The target is a HotDog ACOT-type domain-containing protein from unclassified Spirochaetota.

Target sequence: MSEEFGLTDRFVVMPREANHYGNVHGGEIMHAADNLAYLIASRYSRKNVVTAKVNELNFRAPVRIGDMVELDGRISRVGRSSMDITICIRAEKLKTGEVFEVADACFTMVAVDENGKPVPIKEK

Starting antibody Fv, numbered sequentially along each chain: VH: EVQLVQSGAEVKKPGSSVKVSCKASGYTIKNTSMHWVRQAPGQSLEWIGYILTVTGSTDYNQKFKNRATLTVDNPTNTAYMELSSLRSEDTAFYYCVNENEDGDYWGQGTLVTVSS VL: DIQLTQSPSTLSASVGDRVTITCRASESSSENSVVDYTWFQQKPGKAPKLLMYATDYLQSGVPSRFSGSGSGTEFTLTISSLQPDDFATYYCQQDYALVYSFGQGTKVEVK

Here is the predicted structure of the unmutated complex.
Amino acid sequence: MSEEFGLTDRFVVMPREANHYGNVHGGEIMHAADNLAYLIASRYSRKNVVTAKVNELNFRAPVRIGDMVELDGRISRVGRSSMDITICIRAEKLKTGEVFEVADACFTMVAVDENGKPVPIKEK
Amino acid sequence: EVQLVQSGAEVKKPGSSVKVSCKASGYTIKNTSMHWVRQAPGQSLEWIGYILTVTGSTDYNQKFKNRATLTVDNPTNTAYMELSSLRSEDTAFYYCVNENEDGDYWGQGTLVTVSS
Amino acid sequence: DIQLTQSPSTLSASVGDRVTITCRASESSSENSVVDYTWFQQKPGKAPKLLMYATDYLQSGVPSRFSGSGSGTEFTLTISSLQPDDFATYYCQQDYALVYSFGQGTKVEVK
């Protein structure tokens, strides 16, 4: 069941999200990836979750204003109180249809109670 | 019945390598982490590292980073630990440990004895 | 590198006693992160057995006489009324994003 749990998100890069050279800030891509990891982990566990660690982040290419970014995330590991969410990030040049790899990321998300203490993902 | 079954005891010479297997039955190790932990006779537990079964991503205790190699074969539901350049202080019980949402499953342990 | 120190290292007790084992993490950790504290029981010639994780959650099949508590850098395992089956060595573990650290162990033996 956990192996098929995932979500895809897409957006077009707007000027607000780019530097003055027209390249997307790496932080904007990271923020989108973290939000996607949060959504996947929250929906899987039905618990409050927090980001404990970002693993395996490698940027391969810049993204520019007008490109479409696609983030494809899925659960890659489930443990006692934590989950890994693997996110593959691609972009598409909308005028040409060219698709290229942007980055991969892995987020370790932890299920927590209201005080930030780890709790089991699976009850009993 | 859920269990992890490890390969049998080994006697090795210094400078050689050992590869210990750990086969899960009754469940799949896919989408989990497999850890390896050792315990020298009469000593405490020492973490060697982990492998993520889907991605193959690994992390190692710095002490073992250049000598230990963790792998997994998902079709056979089997994890492996290889330790190279063996020394007498590597004599220990080696355990595989699968962390999953049900808790931890431990293998029975594999005694590796390194003697000249 | 997190160092876990258990106290006491050895404990002599009788059946029926209340037993408390303490695990203290070094304060040299610089990570402000979510850490899972775990307890194991080990008998001679056997693999360790998971008792508790997430500080105070009992593993399935573990008797309710076992309990855990703690916060910050100090964590405890308590056995409310020691039984013959409870004479063993106990280890605490810290799990930070799958990086494990173990305490040196506490041997609980017959007085």
């Amino acid at each position: 069941m956990s192996e098929e749990f995932g979500l895809t998100d897409r957006f077009v890069v707007m000027p607000r999200e780019a530097n003055h050279y027209g390249n997307v800030h790496g932080g904007e891509i990271m923020h989108a990836a973290d939000n996607l990891a949060y959504l996947i982990a929250s929906r899987y566990s039905r618990k409050n979750v927090v980001t404990a660690k970002v693993n395996e982040l490698n940027f391969r290419a810049p993204v520019r204003i007008g490109d479409m970014v696609e983030l494809d995330g899925r659960i890659s590991r489930v443990g006692r109180s934590s989950m890994d969410i693997t996110i593959c990030i691609r972009a598409e040049k909308l005028k040409t249809g060219e698709v290229f790899e942007v980055a991969d990321a892995c987020f370790t998300m932890v299920a927590v109670d209201e005080n930030g203490k780890p709790v089991p993902i699976k009850e009993k | 019945e859920v269990q992890l079954v490890q390969s049998g005891a080994e006697v090795k010479k210094p400078g050689s390598s050992v590869k210990v297997s750990c086969k899960a039955s009754g469940y799949t190790i896919k989408n989990t982490s497999m850890h390896w932990v050792r315990q020298a006779p009469g000593q405490s537990l020492e973490w060697i590292g982990y492998i993520l079964t889907v991605t193959g991503s690994t992390d190692y205790n710095q002490k073992f980073k250049n000598r230990a190699t963790l792998t997994v074969d998902n079709p056979t539901n089997t994890a492996y630990m290889e330790l190279s350049s063996l020394r007498s202080e590597d004599t220990a019980f080696y355990y595989c440990v699968n962390e999953n949402e049900d808790g931890d499953y431990w293998g029975q342990g594999t005694l590796v004895t390194v003697s000249s | 590198d997190i160092q876990l120190t258990q106290s006491p290292s050895t404990l002599s007790a009788s059946v029926g006693d209340r037993v408390t084992i303490t695990c203290r993490a070094s304060e040299s950790s610089s990570e402000n992160s979510v850490v899972d504290y775990t307890w194991f029981q080990q008998k001679p010639g056997k693999a360790p057995k998971l008792l508790m994780y997430a500080t105070d959650y009992l593993q399935s099949g573990v008797p309710s006489r076992f309990s855990g508590s703690g916060s910050g850098t100090e964590f405890t395992l308590t056995i409310s009324s020691l039984q013959p089956d409870d004479f063993a060595t106990y280890y605490c573990q810290q799990d930070y994003a799958l990086v494990y650290s173990f305490g040196q162990g506490t041997k609980v033996e017959v007085k």

The structures here are modeled, and every binding effect is a prediction rather than a measurement.

The first candidate combines heavy-chain T55I with light-chain V35T. It is predicted to be neutral, so the starting design remains the parent sequence. Before and after, heavy-chain position 55 only grazes target S76 and T86, and light-chain position 35 only grazes target P118. Such marginal contact probably makes polarity matter little.

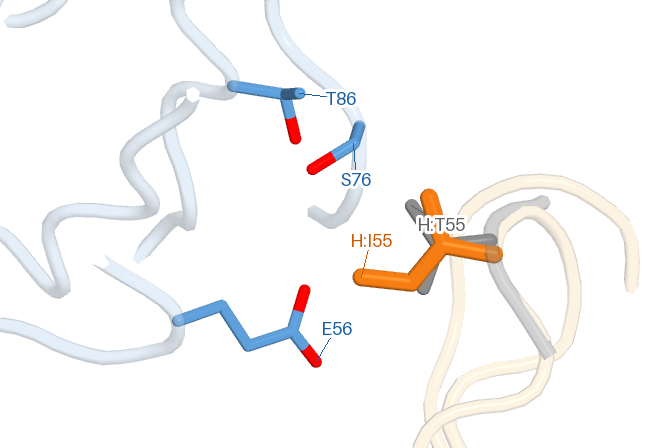
Heavy-chain T55I, with the old side chain in gray, the new one in orange, and target E56, S76 and T86 in blue. Throughout, dashed lines are the polar contacts of just the one model drawn; a bond that most other predictions lack is treated as absent in the text.

Light-chain Y57S and Y100P are predicted to be strongly deleterious and are discarded. In the parent sequence, the Y57 ring rests against target V119 and P120, while Y100 skims target R80. The candidate yields no reliable bound model. Losing an aromatic surface or constraining CDR-L3 with proline could each be responsible.

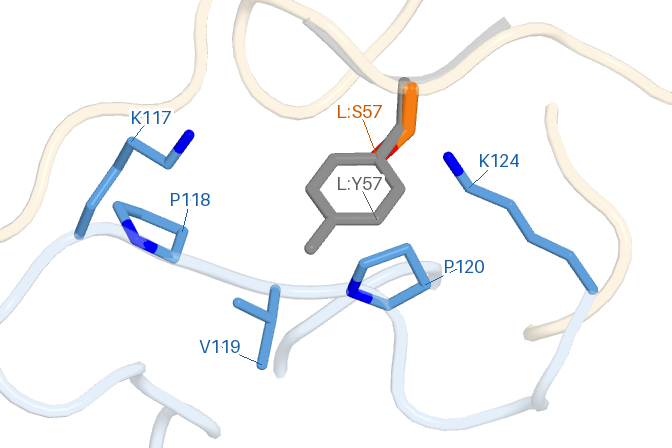
Light-chain Y57S beside target V119 and P120.

With light-chain D95G and L98M, the predicted effect is negligible, and the parent sequence stays. Glycine gives up a salt bridge to target R80, while methionine keeps leucine's packing against target R77. That bridge may be dispensable because other acidic binder residues also engage R80.

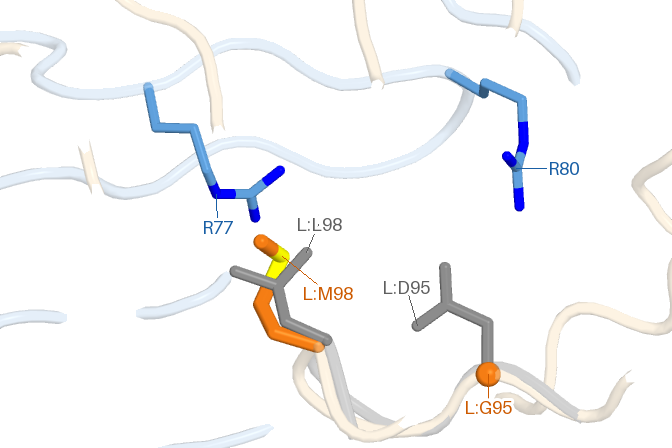
Light-chain L98M and D95G with target R77 and R80.

Heavy-chain K30T and T32S underperform in silico and are dropped. Position 30 has no lasting target contact either way, and position 32 still brushes target S76, R77 and V78. Elsewhere, hydrogen bonds disappear from heavy-chain N31 and N100 to the target backbone at S76 and R80, respectively. The changes may disturb how the loops are supported.

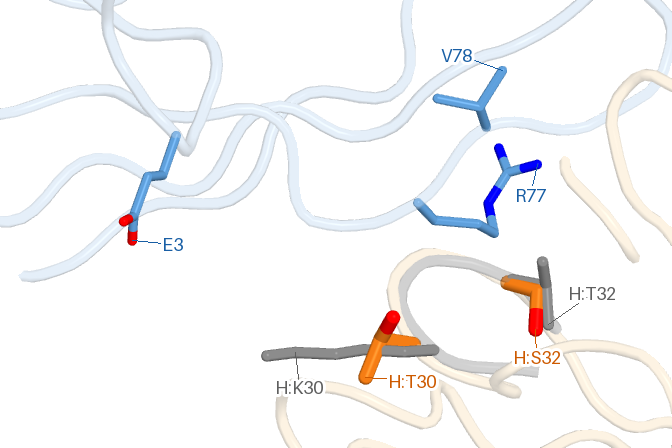
Heavy-chain T32S and K30T with target E3, R77 and V78.

Pairing heavy-chain D104E with light-chain D36S is predicted to be neutral, and neither is kept. Both aspartates form salt bridges with target R80. Their replacements do not: E104 hardly engages it, and S36 sits against target P118. Light-chain D95 loses its bridge too, so the contacts do not explain the unchanged outcome.

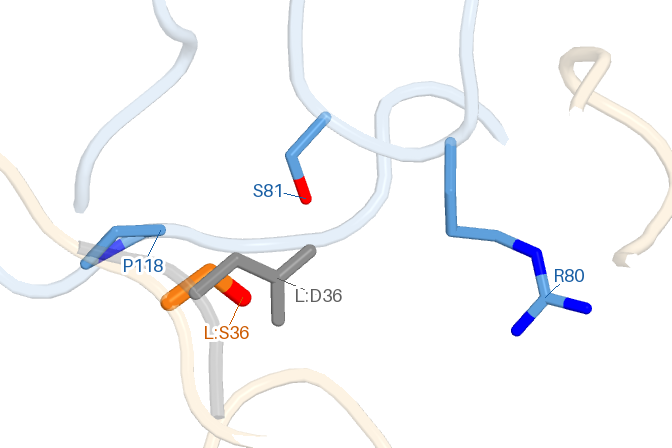
Light-chain D36S with target R80, S81 and P118.

Heavy-chain S33G plus light-chain Y57R is predicted to destabilize the complex substantially, so the parent sequence stands. Glycine loses most of serine's contact with target R77. Arginine still reaches target P120 but no longer covers V119, suggesting that a flexible, charged side chain suits this nonpolar patch less well than a ring. Heavy-chain N31 and E99 also lose hydrogen bonds to the target backbone.

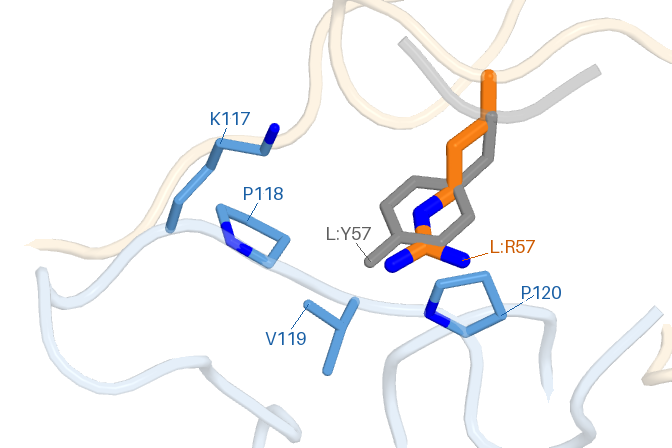
Light-chain Y57R alongside target K117, P118, V119 and P120.

The candidate carrying heavy-chain N31F and light-chain D95K roughly matches the parent sequence in silico and is not adopted. Phenylalanine trades asparagine's hydrogen bonds to target I75 and S76 for packing against target M1 and E3, while keeping the backbone bond to target V78. Lysine makes no stable contact, and target R80 loses its salt bridges but gains a hydrogen bond from light-chain Q59. Gains and losses may cancel.

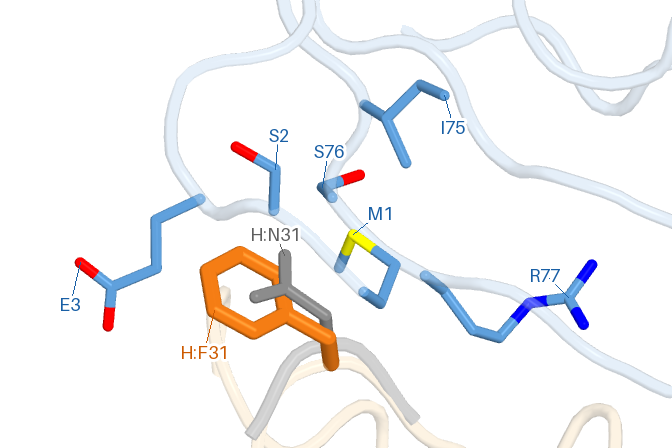
Heavy-chain N31F among target M1, E3, I75 and S76.

For heavy-chain S33M and Y50F, the predicted effect is strongly negative, and both are rejected. In the parent sequence, S33 lies against target R77 and Y50 just reaches target K53. Methionine may crowd R77, and phenylalanine removes a hydroxyl, but the modeled complex is too uncertain to show a cause.

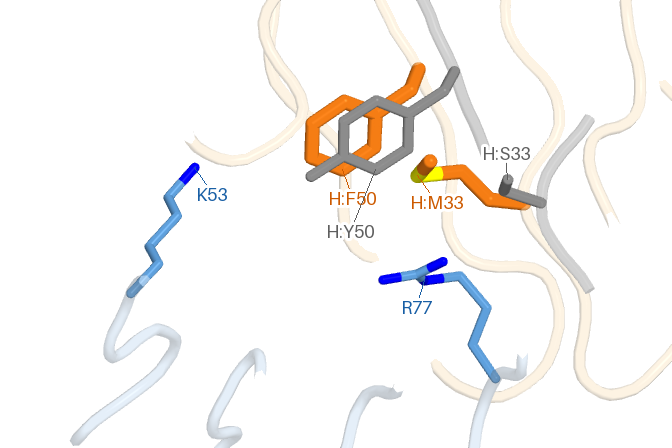
Heavy-chain S33M and Y50F with target K53 and R77.

Heavy-chain E99Y and N100I underperform by a wide margin in silico and are set aside. Tyrosine preserves packing against target G79 and R80 but loses glutamate's hydrogen bond to the R80 backbone. Isoleucine loses the backbone bond that N100 makes there. Heavy-chain E101 also releases target Y44 and V78, suggesting that CDR-H3 sits less snugly.

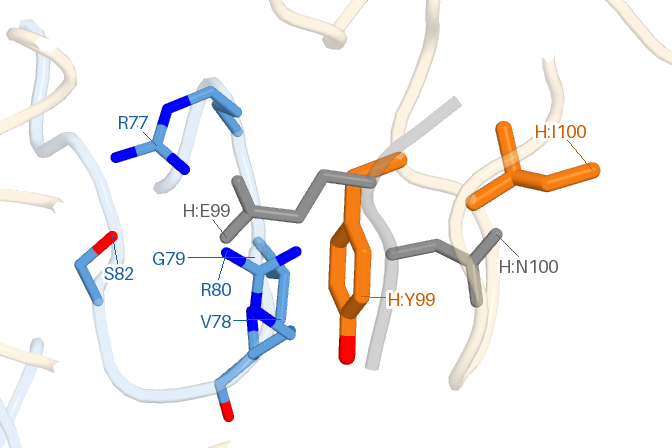
Heavy-chain E99Y and N100I near target V78, G79 and R80.

Light-chain D36E and D95E are predicted to be beneficial, and this candidate becomes the parent sequence. Both glutamates retain the salt bridges to target R80. E36 also packs against target R80 and P118 and hydrogen-bonds to target S81. An extra methylene plausibly gives the same charge better reach, though neither change is tested alone.

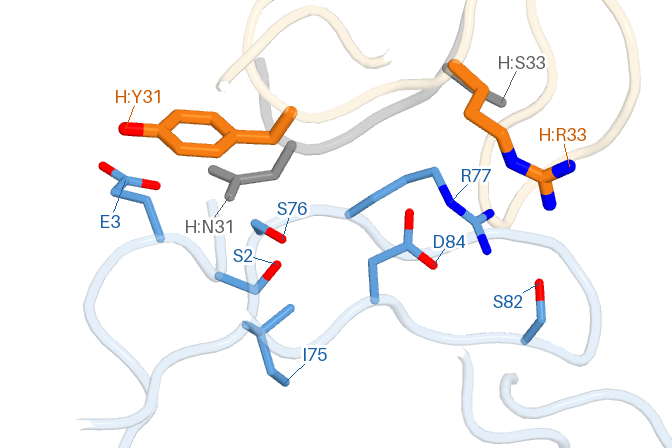
Heavy-chain N31Y and S33R with target E3, S76 and R77.

That last candidate follows one made from the starting design, heavy-chain N31Y with S33R, which is predicted to be deleterious and is not kept. Tyrosine lies against target E3 and S76 without asparagine's hydrogen bonds. Arginine, like serine, contacts target R77, but brings a positive charge that probably repels it. Light-chain salt bridges to target R80 also disappear.

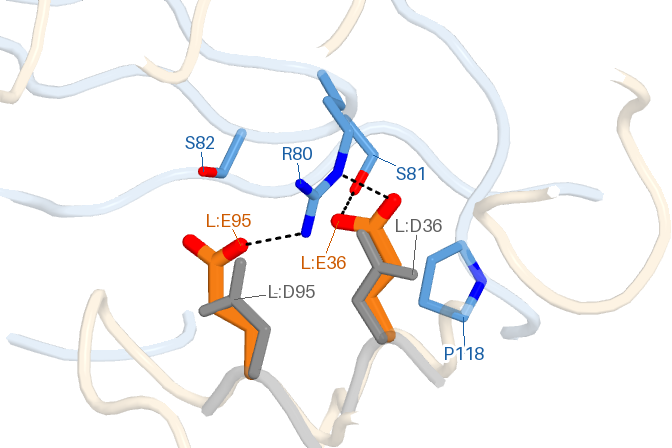
Light-chain D36E and D95E with target R80, S81 and P118.

Added to the parent sequence that carries both glutamates, light-chain E36V and Y96P are predicted to destabilize the complex greatly and are discarded. Valine keeps contact with target P118 but cannot form the salt bridge to R80 or the hydrogen bond to S81. Proline exchanges tyrosine's hydrogen bond to the target A52 backbone for packing against target T108 and V110. Nonpolar contact seems a poor replacement here, and proline may also distort the loop.

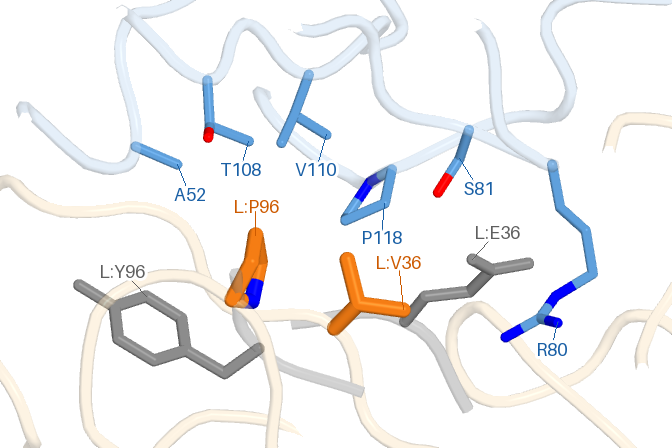
Light-chain E36V and Y96P with target A52, R80, T108, V110 and P118.

The predicted effect of heavy-chain L52Y with E99K is strongly negative, leaving the parent sequence unchanged. Tyrosine maintains contact with target R77 and adds a hydrogen bond to target D84. Lysine, however, loses glutamate's hold on target R80, and light-chain E36 loses its salt bridge there. Charge reversal beside that arginine is the likelier cause.

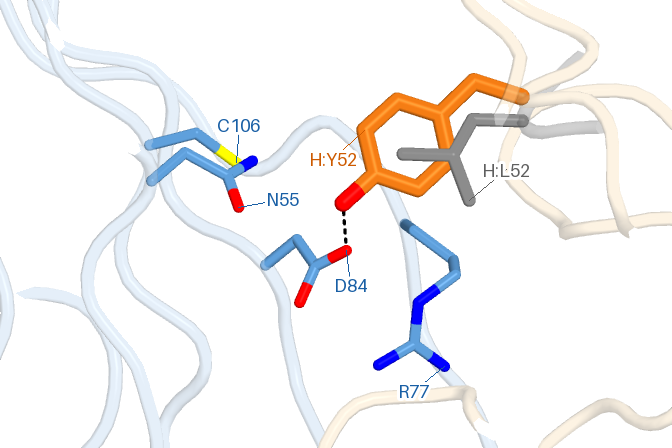
Heavy-chain L52Y beside target R77 and D84.

Heavy-chain N31Y with light-chain V35A outperforms the parent sequence in silico, and both changes carry forward. Tyrosine gives up hydrogen bonds to target I75 and S76, but packs against target M1 and S76 and keeps the backbone bond to V78. Alanine, like valine, only skims target P118. The earlier N31Y result may therefore reflect its pairing with heavy-chain S33R.

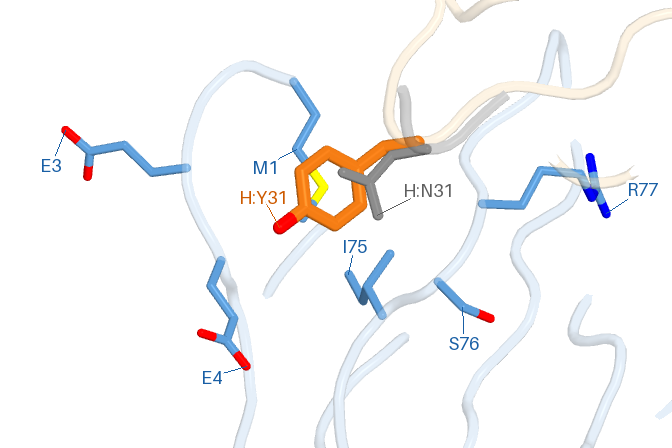
Heavy-chain N31Y with target M1, I75 and S76.

Heavy-chain L52T and light-chain Y100W are predicted to stabilize the complex and join the parent sequence. Threonine rests against target R77 as leucine does, and tryptophan stays at the fringe of target R80. The new packing appears elsewhere, between heavy-chain V54 and target S76 and between heavy-chain D104 and target R80. The benefit may come from a subtle settling of the interface.

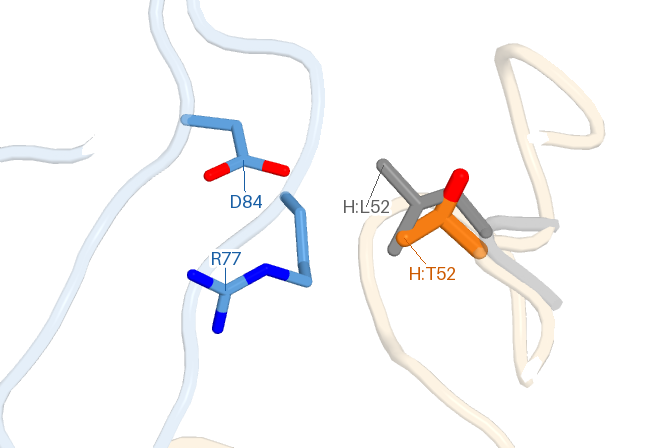
Heavy-chain L52T near target R77 and D84.

This candidate is the best overall and far outperforms the starting design in silico. It carries heavy-chain N31Y and L52T with light-chain V35A, D36E, D95E and Y100W.

Final sequence: VH: EVQLVQSGAEVKKPGSSVKVSCKASGYTIKYTSMHWVRQAPGQSLEWIGYITTVTGSTDYNQKFKNRATLTVDNPTNTAYMELSSLRSEDTAFYYCVNENEDGDYWGQGTLVTVSS VL: DIQLTQSPSTLSASVGDRVTITCRASESSSENSVAEYTWFQQKPGKAPKLLMYATDYLQSGVPSRFSGSGSGTEFTLTISSLQPDDFATYYCQQEYALVWSFGQGTKVEVK

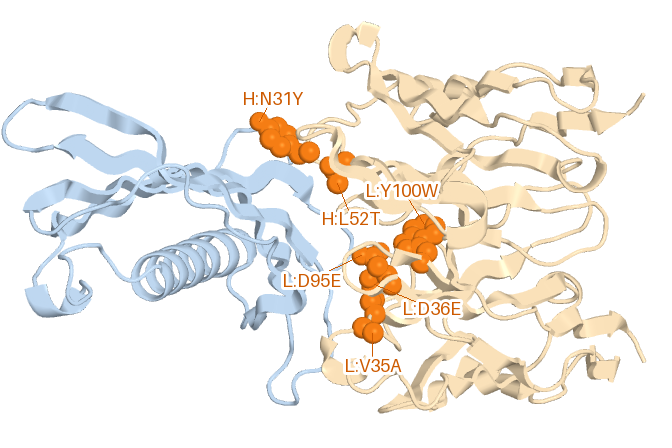
The final complex, with the target in pale blue, the binder in pale orange and side chains that differ from the start as orange spheres.

The predictions favor a binder that surrounds target R80 with acidic side chains: heavy-chain E99 and D104, plus glutamates at light-chain 36 and 95. Some of these bridges can be lost without predicted cost, but both candidates that replace heavy-chain E99 fare much worse. Heavy-chain D102 and light-chain D56 extend the charge pairing to target K122 and K117.

They also favor tyrosine at light-chain 57 against target V119 and P120, and at heavy-chain 31 against target M1 and S76. Beside target R77, the preferred design has small, uncharged residues, heavy-chain S33 and T52. Since every change comes paired with another, the cautions are inferences: avoid positive charge at heavy-chain 33 and 99, new prolines in CDR-L3, and changes that pull the heavy-chain loops off the target backbone from V78 to R80.